# Fitting a minibinder to a sunflower helical domain

A phenylalanine lies amid a stretch of largely hydrophobic helix surface, with aspartates nearby. This is our site on a tetratricopeptide-like helical domain protein from Helianthus annuus, and the binder is a 69-residue miniprotein with three helices. All structures and outcomes here come from computation, not experiment.

The target: MLLIYLVLSTYSNVSSYRSMFEKDTNLNDGMNLFHEMSHRRPLPSVVKFNQLLTAVTKMKHFSSSLDLFNQMCSLGLPVNEYSMSIAIKCCCQLYRTKDGFALLGCCFRRAIAPDVYIFSALLDGLVIDP

The starting binder: DNFGFLEKRLSKIKTLEGQLKYLKKMDKALEMIIDIIEKSGEYSKDLINELKEYRTGTKKRIKEVEAKL

That phenylalanine is Phe119, and like every residue numbered above 69, it belongs to the target. Initially, binder helix 1 lies against Leu123, Asp124 and Val127, helix 2 runs from Val127 to Phe108, and helix 3 meets Val116 and Phe119. Each mutant is built on and compared with the template, the best design so far.

## 1. What do smaller side chains do on helix 1?

L6A and R9I, together with S40N on helix 2, are expected to hurt. In the template, Leu6 rests on Leu123, Asp124 and Val127, Arg9 forms a salt bridge with Asp124, and Ser40 touches Phe108. The mutant cannot be placed reliably, so lost packing on helix 1 is only a guess.

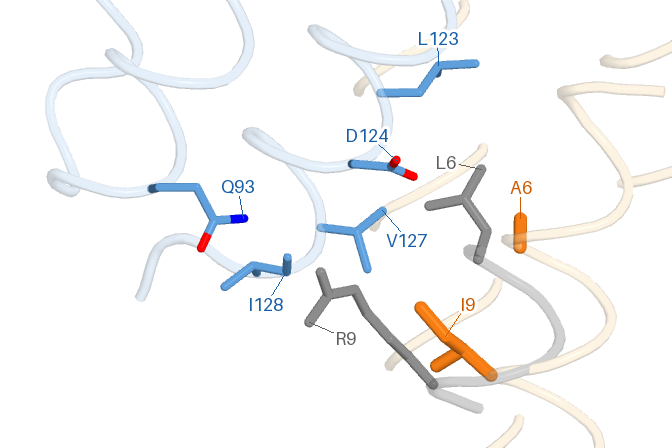
L6A and R9I near Leu123, Asp124, Val127 and Ile128, with old side chains gray, new ones orange and target residues blue. These views use one predicted model apiece and draw its polar contacts as dashes; the description keeps to bonds found in a majority of the models.

## 2. What about methionine in the loop and a ring on helix 3?

E42M with L47F is expected to help greatly. Glu42 has no lasting contact, whereas Met42 lies against Phe108, Ala111, Ile112 and Ala113, a nonpolar patch that plausibly suits it better than a carboxylate. Phe47 keeps the leucine's partners, Val116 and Phe119, and binder Tyr43 gains a hydrogen bond to the Pro114 backbone. Both replacements enter the template.

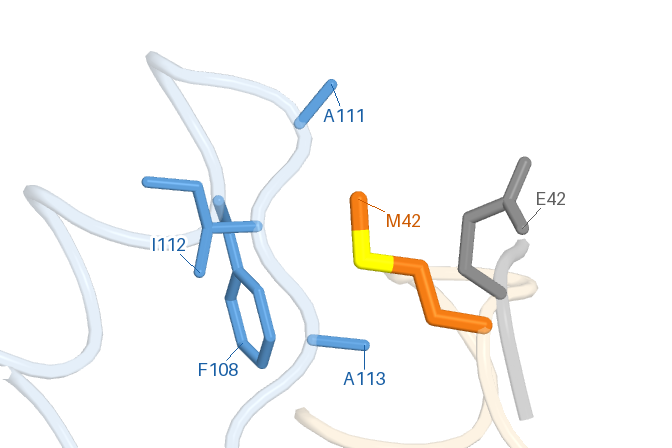
E42M beside Phe108, Ala111, Ile112 and Ala113, with the old binder overlaid on the new pose.

## 3. How does helix 2 take a more polar face?

K25E, I33N and I36V are expected to hurt badly. Lys25 normally hydrogen-bonds to the backbone of Val127 and Asp129, Ile33 nestles among Phe101, Phe119, Leu122, Leu123 and Leu126, and Ile36 covers Phe101 and Phe108. No dependable pose emerges, but an amide in Ile33's oily surroundings is a reasonable suspect.

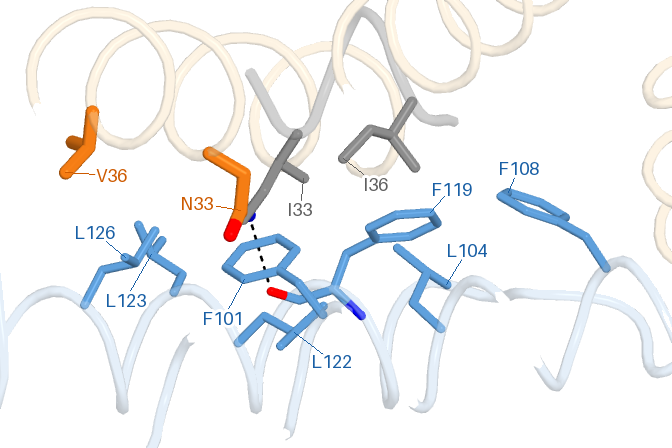
I33N and I36V with Phe101, Phe108, Phe119, Leu123 and Leu126.

## 4. What do rings at positions 2 and 51 change?

N2P plus L51F is expected to help. Pro2, in the opening loop, preserves the backbone hydrogen bond to Ser120 and adds packing against Val116 and Tyr117. On helix 3, Phe51 reaches Val116 and Phe119, where leucine has no consistent contact. Both probably cover more nonpolar surface, and both are carried forward.

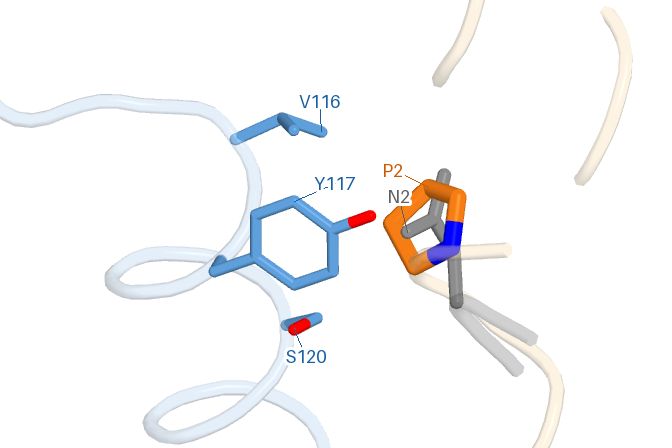
N2P beside Val116, Tyr117 and Ser120.

## 5. How do positive charges sit on helix 2?

M26R, L30I and I37K should make little difference. Arg26 retains the methionine's contact with Val127 but drops Leu123, while Ile30 stays on Leu123 and Lys37 on Phe119. The hydrocarbon stems of arginine and lysine may stand in for nonpolar side chains.

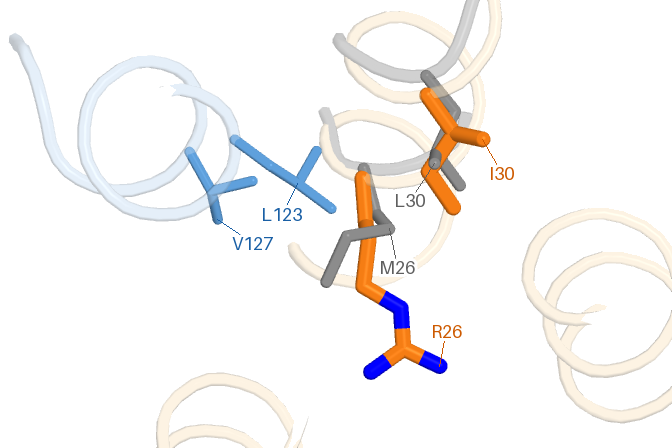
M26R and L30I near Leu123 and Val127.

## 6. What follows from changing Phe119's neighbors?

I37E with F47L is expected to hurt. Glu37 still touches Phe119, but Leu47 holds only Val116, giving up Asp115 and Phe119. The shorter reach may be responsible, as may a carboxylate beside an aromatic face.

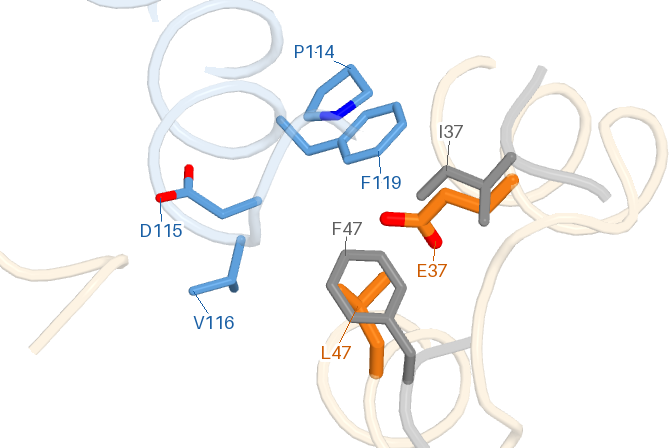
F47L and I37E near Asp115, Val116 and Phe119.

## 7. What does lysine do in place of Tyr22?

D1N and Y22K are expected to be neutral. The binder's first residue merely grazes Tyr117 either way. On helix 2, Lys22 leans on Val127 as tyrosine does and adds a hydrogen bond to its backbone, suggesting that the ring is optional.

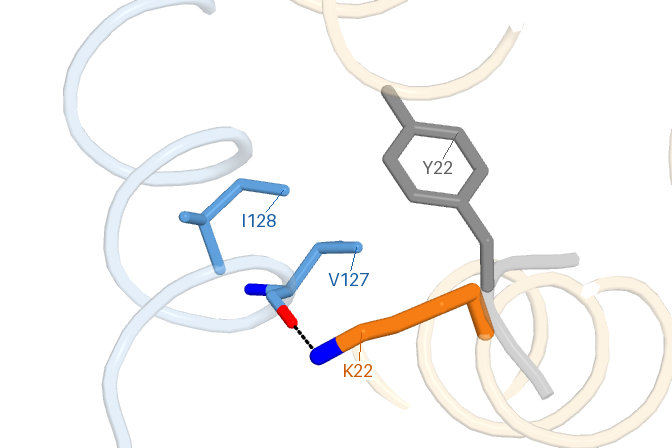
Y22K beside Val127 and Ile128.

## 8. How do polar residues fare at positions 2 and 32?

P2S with M32H leaves predicted binding about level. Ser2 loses Tyr117 but keeps Val116 and the backbone bond to Ser120. On helix 2, His32 contacts Phe101 instead of the methionine's Leu126. Proline therefore looks dispensable, hinting that Phe51 matters more in mutant 4.

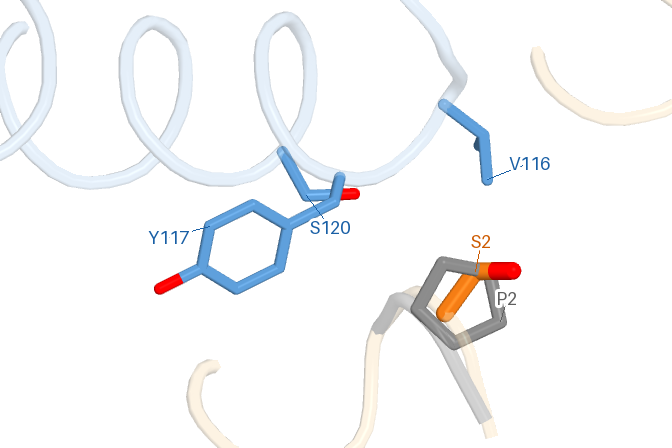
P2S with Val116, Tyr117 and Ser120.

## 9. What if the charge facing Asp124 is reversed?

R9E, paired with E50I, is expected to change little. Glu9 forfeits the salt bridge but remains against Ile128, while Ile50 on helix 3 settles onto Val116, which glutamate only brushes. Either the bridge is worth little or the new packing offsets its loss.

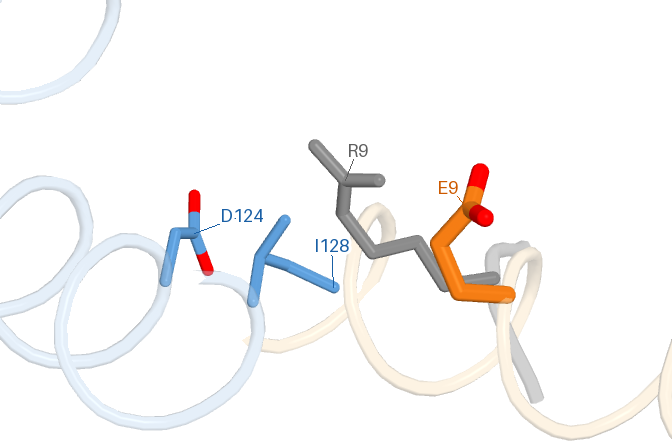
R9E near Asp124 and Ile128.

## 10. What happens when a ring and a charge trade helices?

K25F and Y54R are expected to neither help nor hurt. Phe25 hardly meets Val127 and lacks the lysine's bonds to the Val127 and Asp129 backbone. Position 54 has no regular contact before or after. Helix 1 contacts also shift, but nothing clearly explains the tolerance.

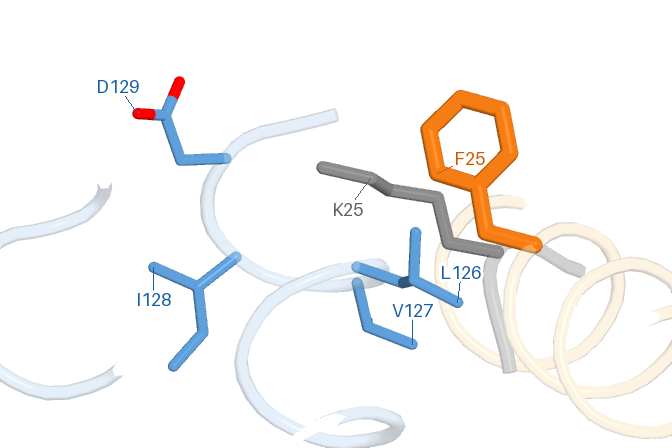
K25F near Val127 and Asp129.

## 11. How does isoleucine behave at positions 2 and 25?

Together, P2I and K25I are expected to hurt. Ile2 keeps Val116 and Ser120 but loses Tyr117, and Ile25 exchanges the lysine's hydrogen bonds for contact with Pro130. Mutants 8 and 10 tolerate similar losses, so the cause is unclear, though binder Met26 also leaves Leu123 and Val127.

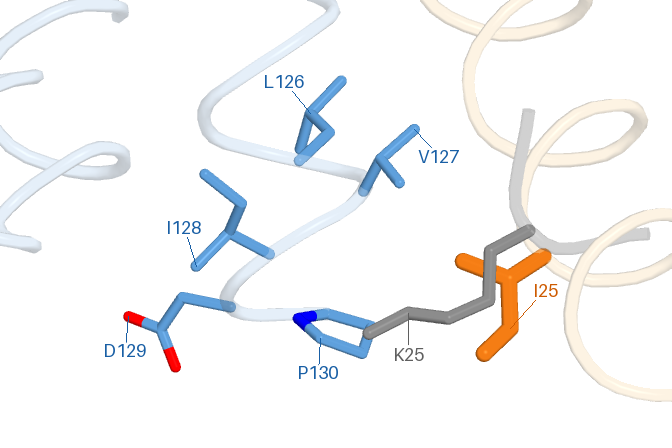
K25I near Val127, Asp129 and Pro130.

## 12. What do polar replacements for Tyr43 and Phe51 do?

Y43D with F51H is expected to hurt severely. The loop's Tyr43 covers Ala113, Pro114 and Phe119 and bonds to the Pro114 backbone, while Asp43 holds none of these. His51 loses Val116 and scarcely reaches Phe119. Both changes strip cover from Phe119, a likely reason for the drop.

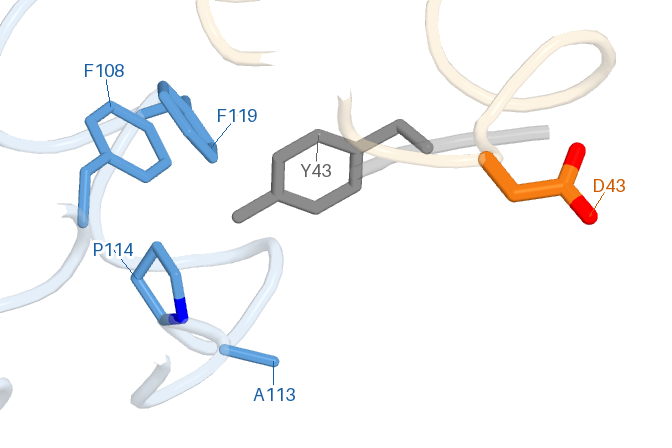
Y43D beside Ala113, Pro114 and Phe119.

## 13. What about adding a ring at 25 and removing one at 47?

K25Y and F47L are expected to hurt. Tyr25 lies on Val127 and Pro130 without the lysine's hydrogen bonds. Leu47 again lets go of Asp115 and Phe119, and its recurrence from mutant 6 makes it the stronger suspect.

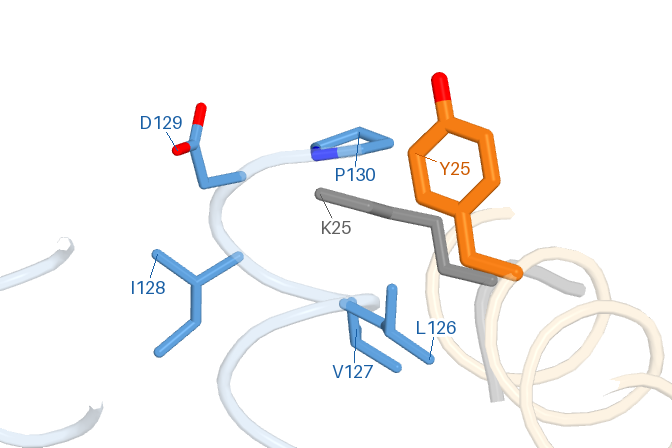
K25Y with Val127, Asp129 and Pro130.

## 14. What does extra bulk do at positions 5 and 32?

No real change is expected from F5Y and M32W. Tyr5 on helix 1 touches Asp124 just as phenylalanine does, and Trp32 takes over the methionine's contact with Leu126. The added atoms seem to fit without finding new partners.

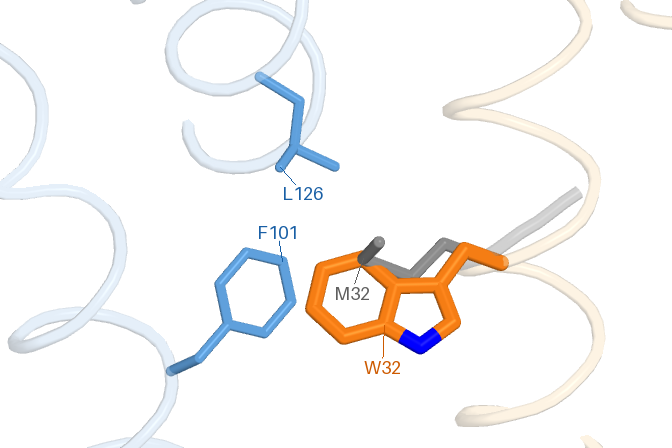
M32W near Phe101 and Leu126.

## 15. How do Leu40 and a hydroxyl on ring 51 fare?

S40L with F51Y is expected to be roughly neutral. Leu40 adds Phe119 to the serine's Phe108 contact. Tyr51 keeps Val116 and Phe119 while hydrogen-bonding to Ser120 and the Val116 backbone. Polar groups must shed water to form such bonds, which may cancel the benefit.

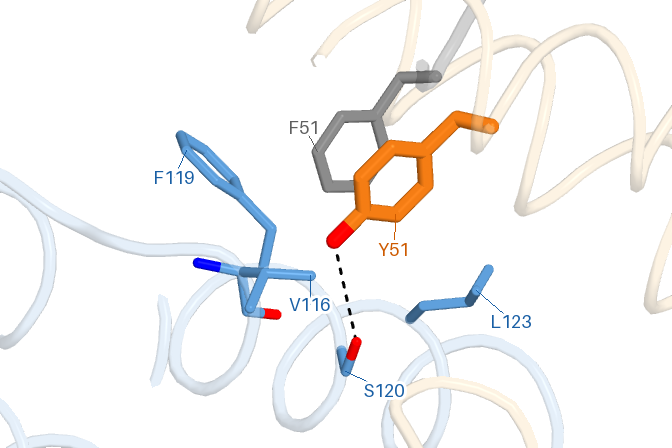
F51Y with Val116, Phe119 and Ser120.

## 16. What do flexible side chains do around Val127?

L6M and M26K, along with D1S, are expected to help. Met6 adds Val127 to the leucine's current contacts, Leu123 and Asp124. Lys26 stays on Val127 but releases Leu123, which binder Tyr54 now touches, and Ser1 still only skims Tyr117. Methionine's reach may contribute, as may a more positive binder facing the target's aspartates. All three join the template.

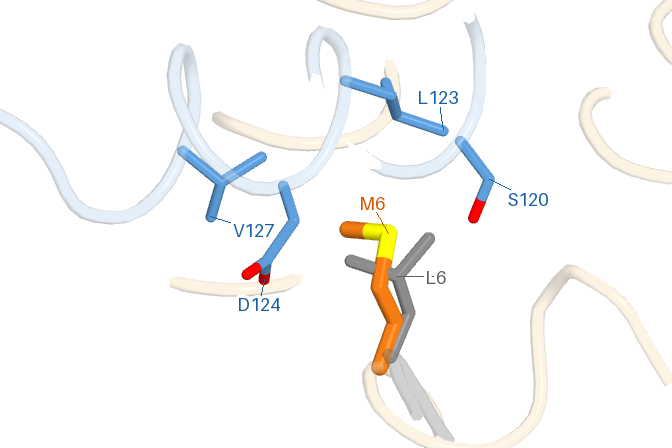
L6M beside Leu123, Asp124 and Val127.

## 17. What comes of moving the phenylalanines around?

F5H, K25F and F47I are expected to hurt. His5 drifts off Asp124, Phe25 loses the bond to the Val127 backbone, and Ile47 keeps Val116 without Asp115 or Phe119. K25F is tolerated in mutant 10, so suspicion again leans toward the missing ring at 47.

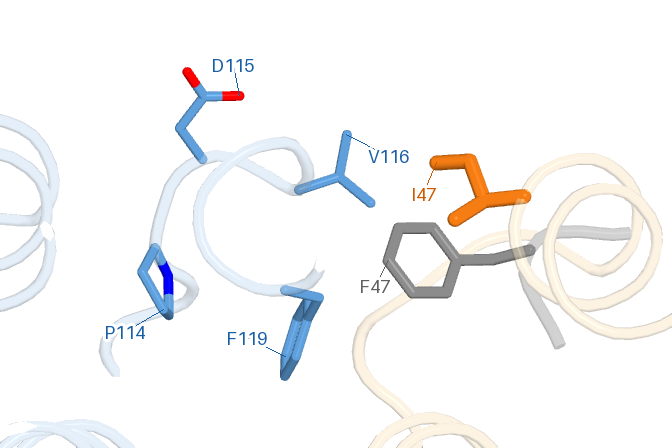
F47I near Asp115, Val116 and Phe119.

## 18. How does glutamine fit in the middle of helix 2?

I33Q, accompanied by S1T and S40K, is expected to hurt. Gln33 bonds to the Phe119 backbone and keeps Phe119 and Leu123, but abandons Phe101 and Leu126. Thr1 loses a marginal touch on Tyr117, and Lys40 stays on Phe108. As in mutant 3, an amide seems a poor substitute for Ile33.

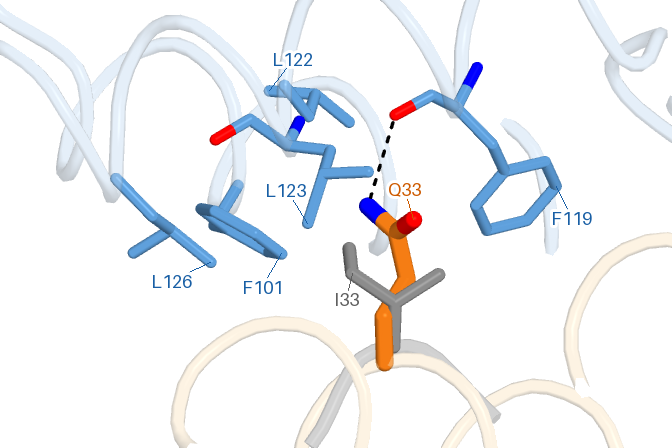
I33Q among Phe101, Phe119, Leu123 and Leu126.

## 19. What does branching do at position 42?

M42I with Y54F is expected to hurt. Ile42 retains Phe108 and Ala113 but misses Ala111 and Ile112, whereas Phe54 keeps the tyrosine's contact with Leu123. The shorter, branched side chain probably spans the target's loop less well.

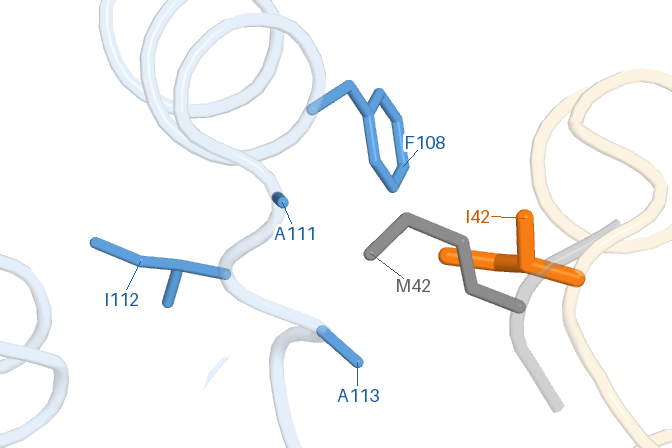
M42I with Phe108, Ala111, Ile112 and Ala113.

## What does this target want?

The best design is mutant 16, carrying D1S, N2P, L6M, M26K, E42M, L47F and L51F. It is predicted to bind far better than the starting design, with a confidently modelled interface.

Its sequence: SPFGFMEKRLSKIKTLEGQLKYLKKKDKALEMIIDIIEKSGMYSKDFINEFKEYRTGTKKRIKEVEAKL

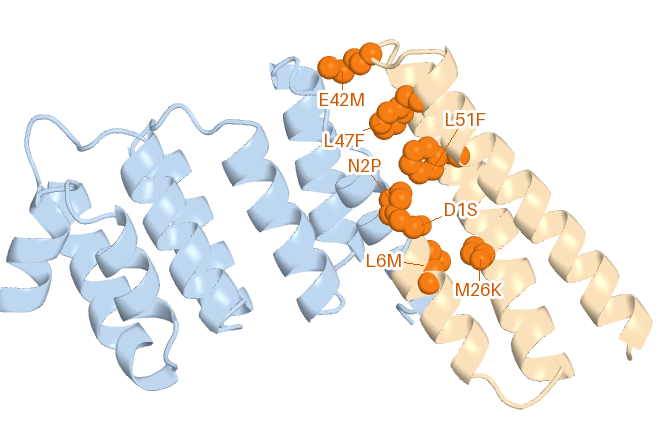
The final complex, with the target pale blue, the binder pale orange and side chains that differ from the start as orange spheres.

The predictions favor broad nonpolar cover around the target's Phe119, though no replacement is tested alone. That means aromatic binder residues at 43, 47 and 51, isoleucine at 33 toward Phe101, Leu123 and Leu126, and a long, flexible methionine at 42 reaching from Phe108 across the Ala111–Ala113 loop. Methionine at 6 and lysines at 25 and 26 appear to suit the Val127 end.

The models disfavor mutants with amides at 33, aspartate at 43 combined with histidine at 51, aliphatic residues at 47 or isoleucine at 42. Positions 22 and 32 look permissive, and extra hydrogen bonds bring no evident predicted gain, so preserving the hydrophobic packing comes first.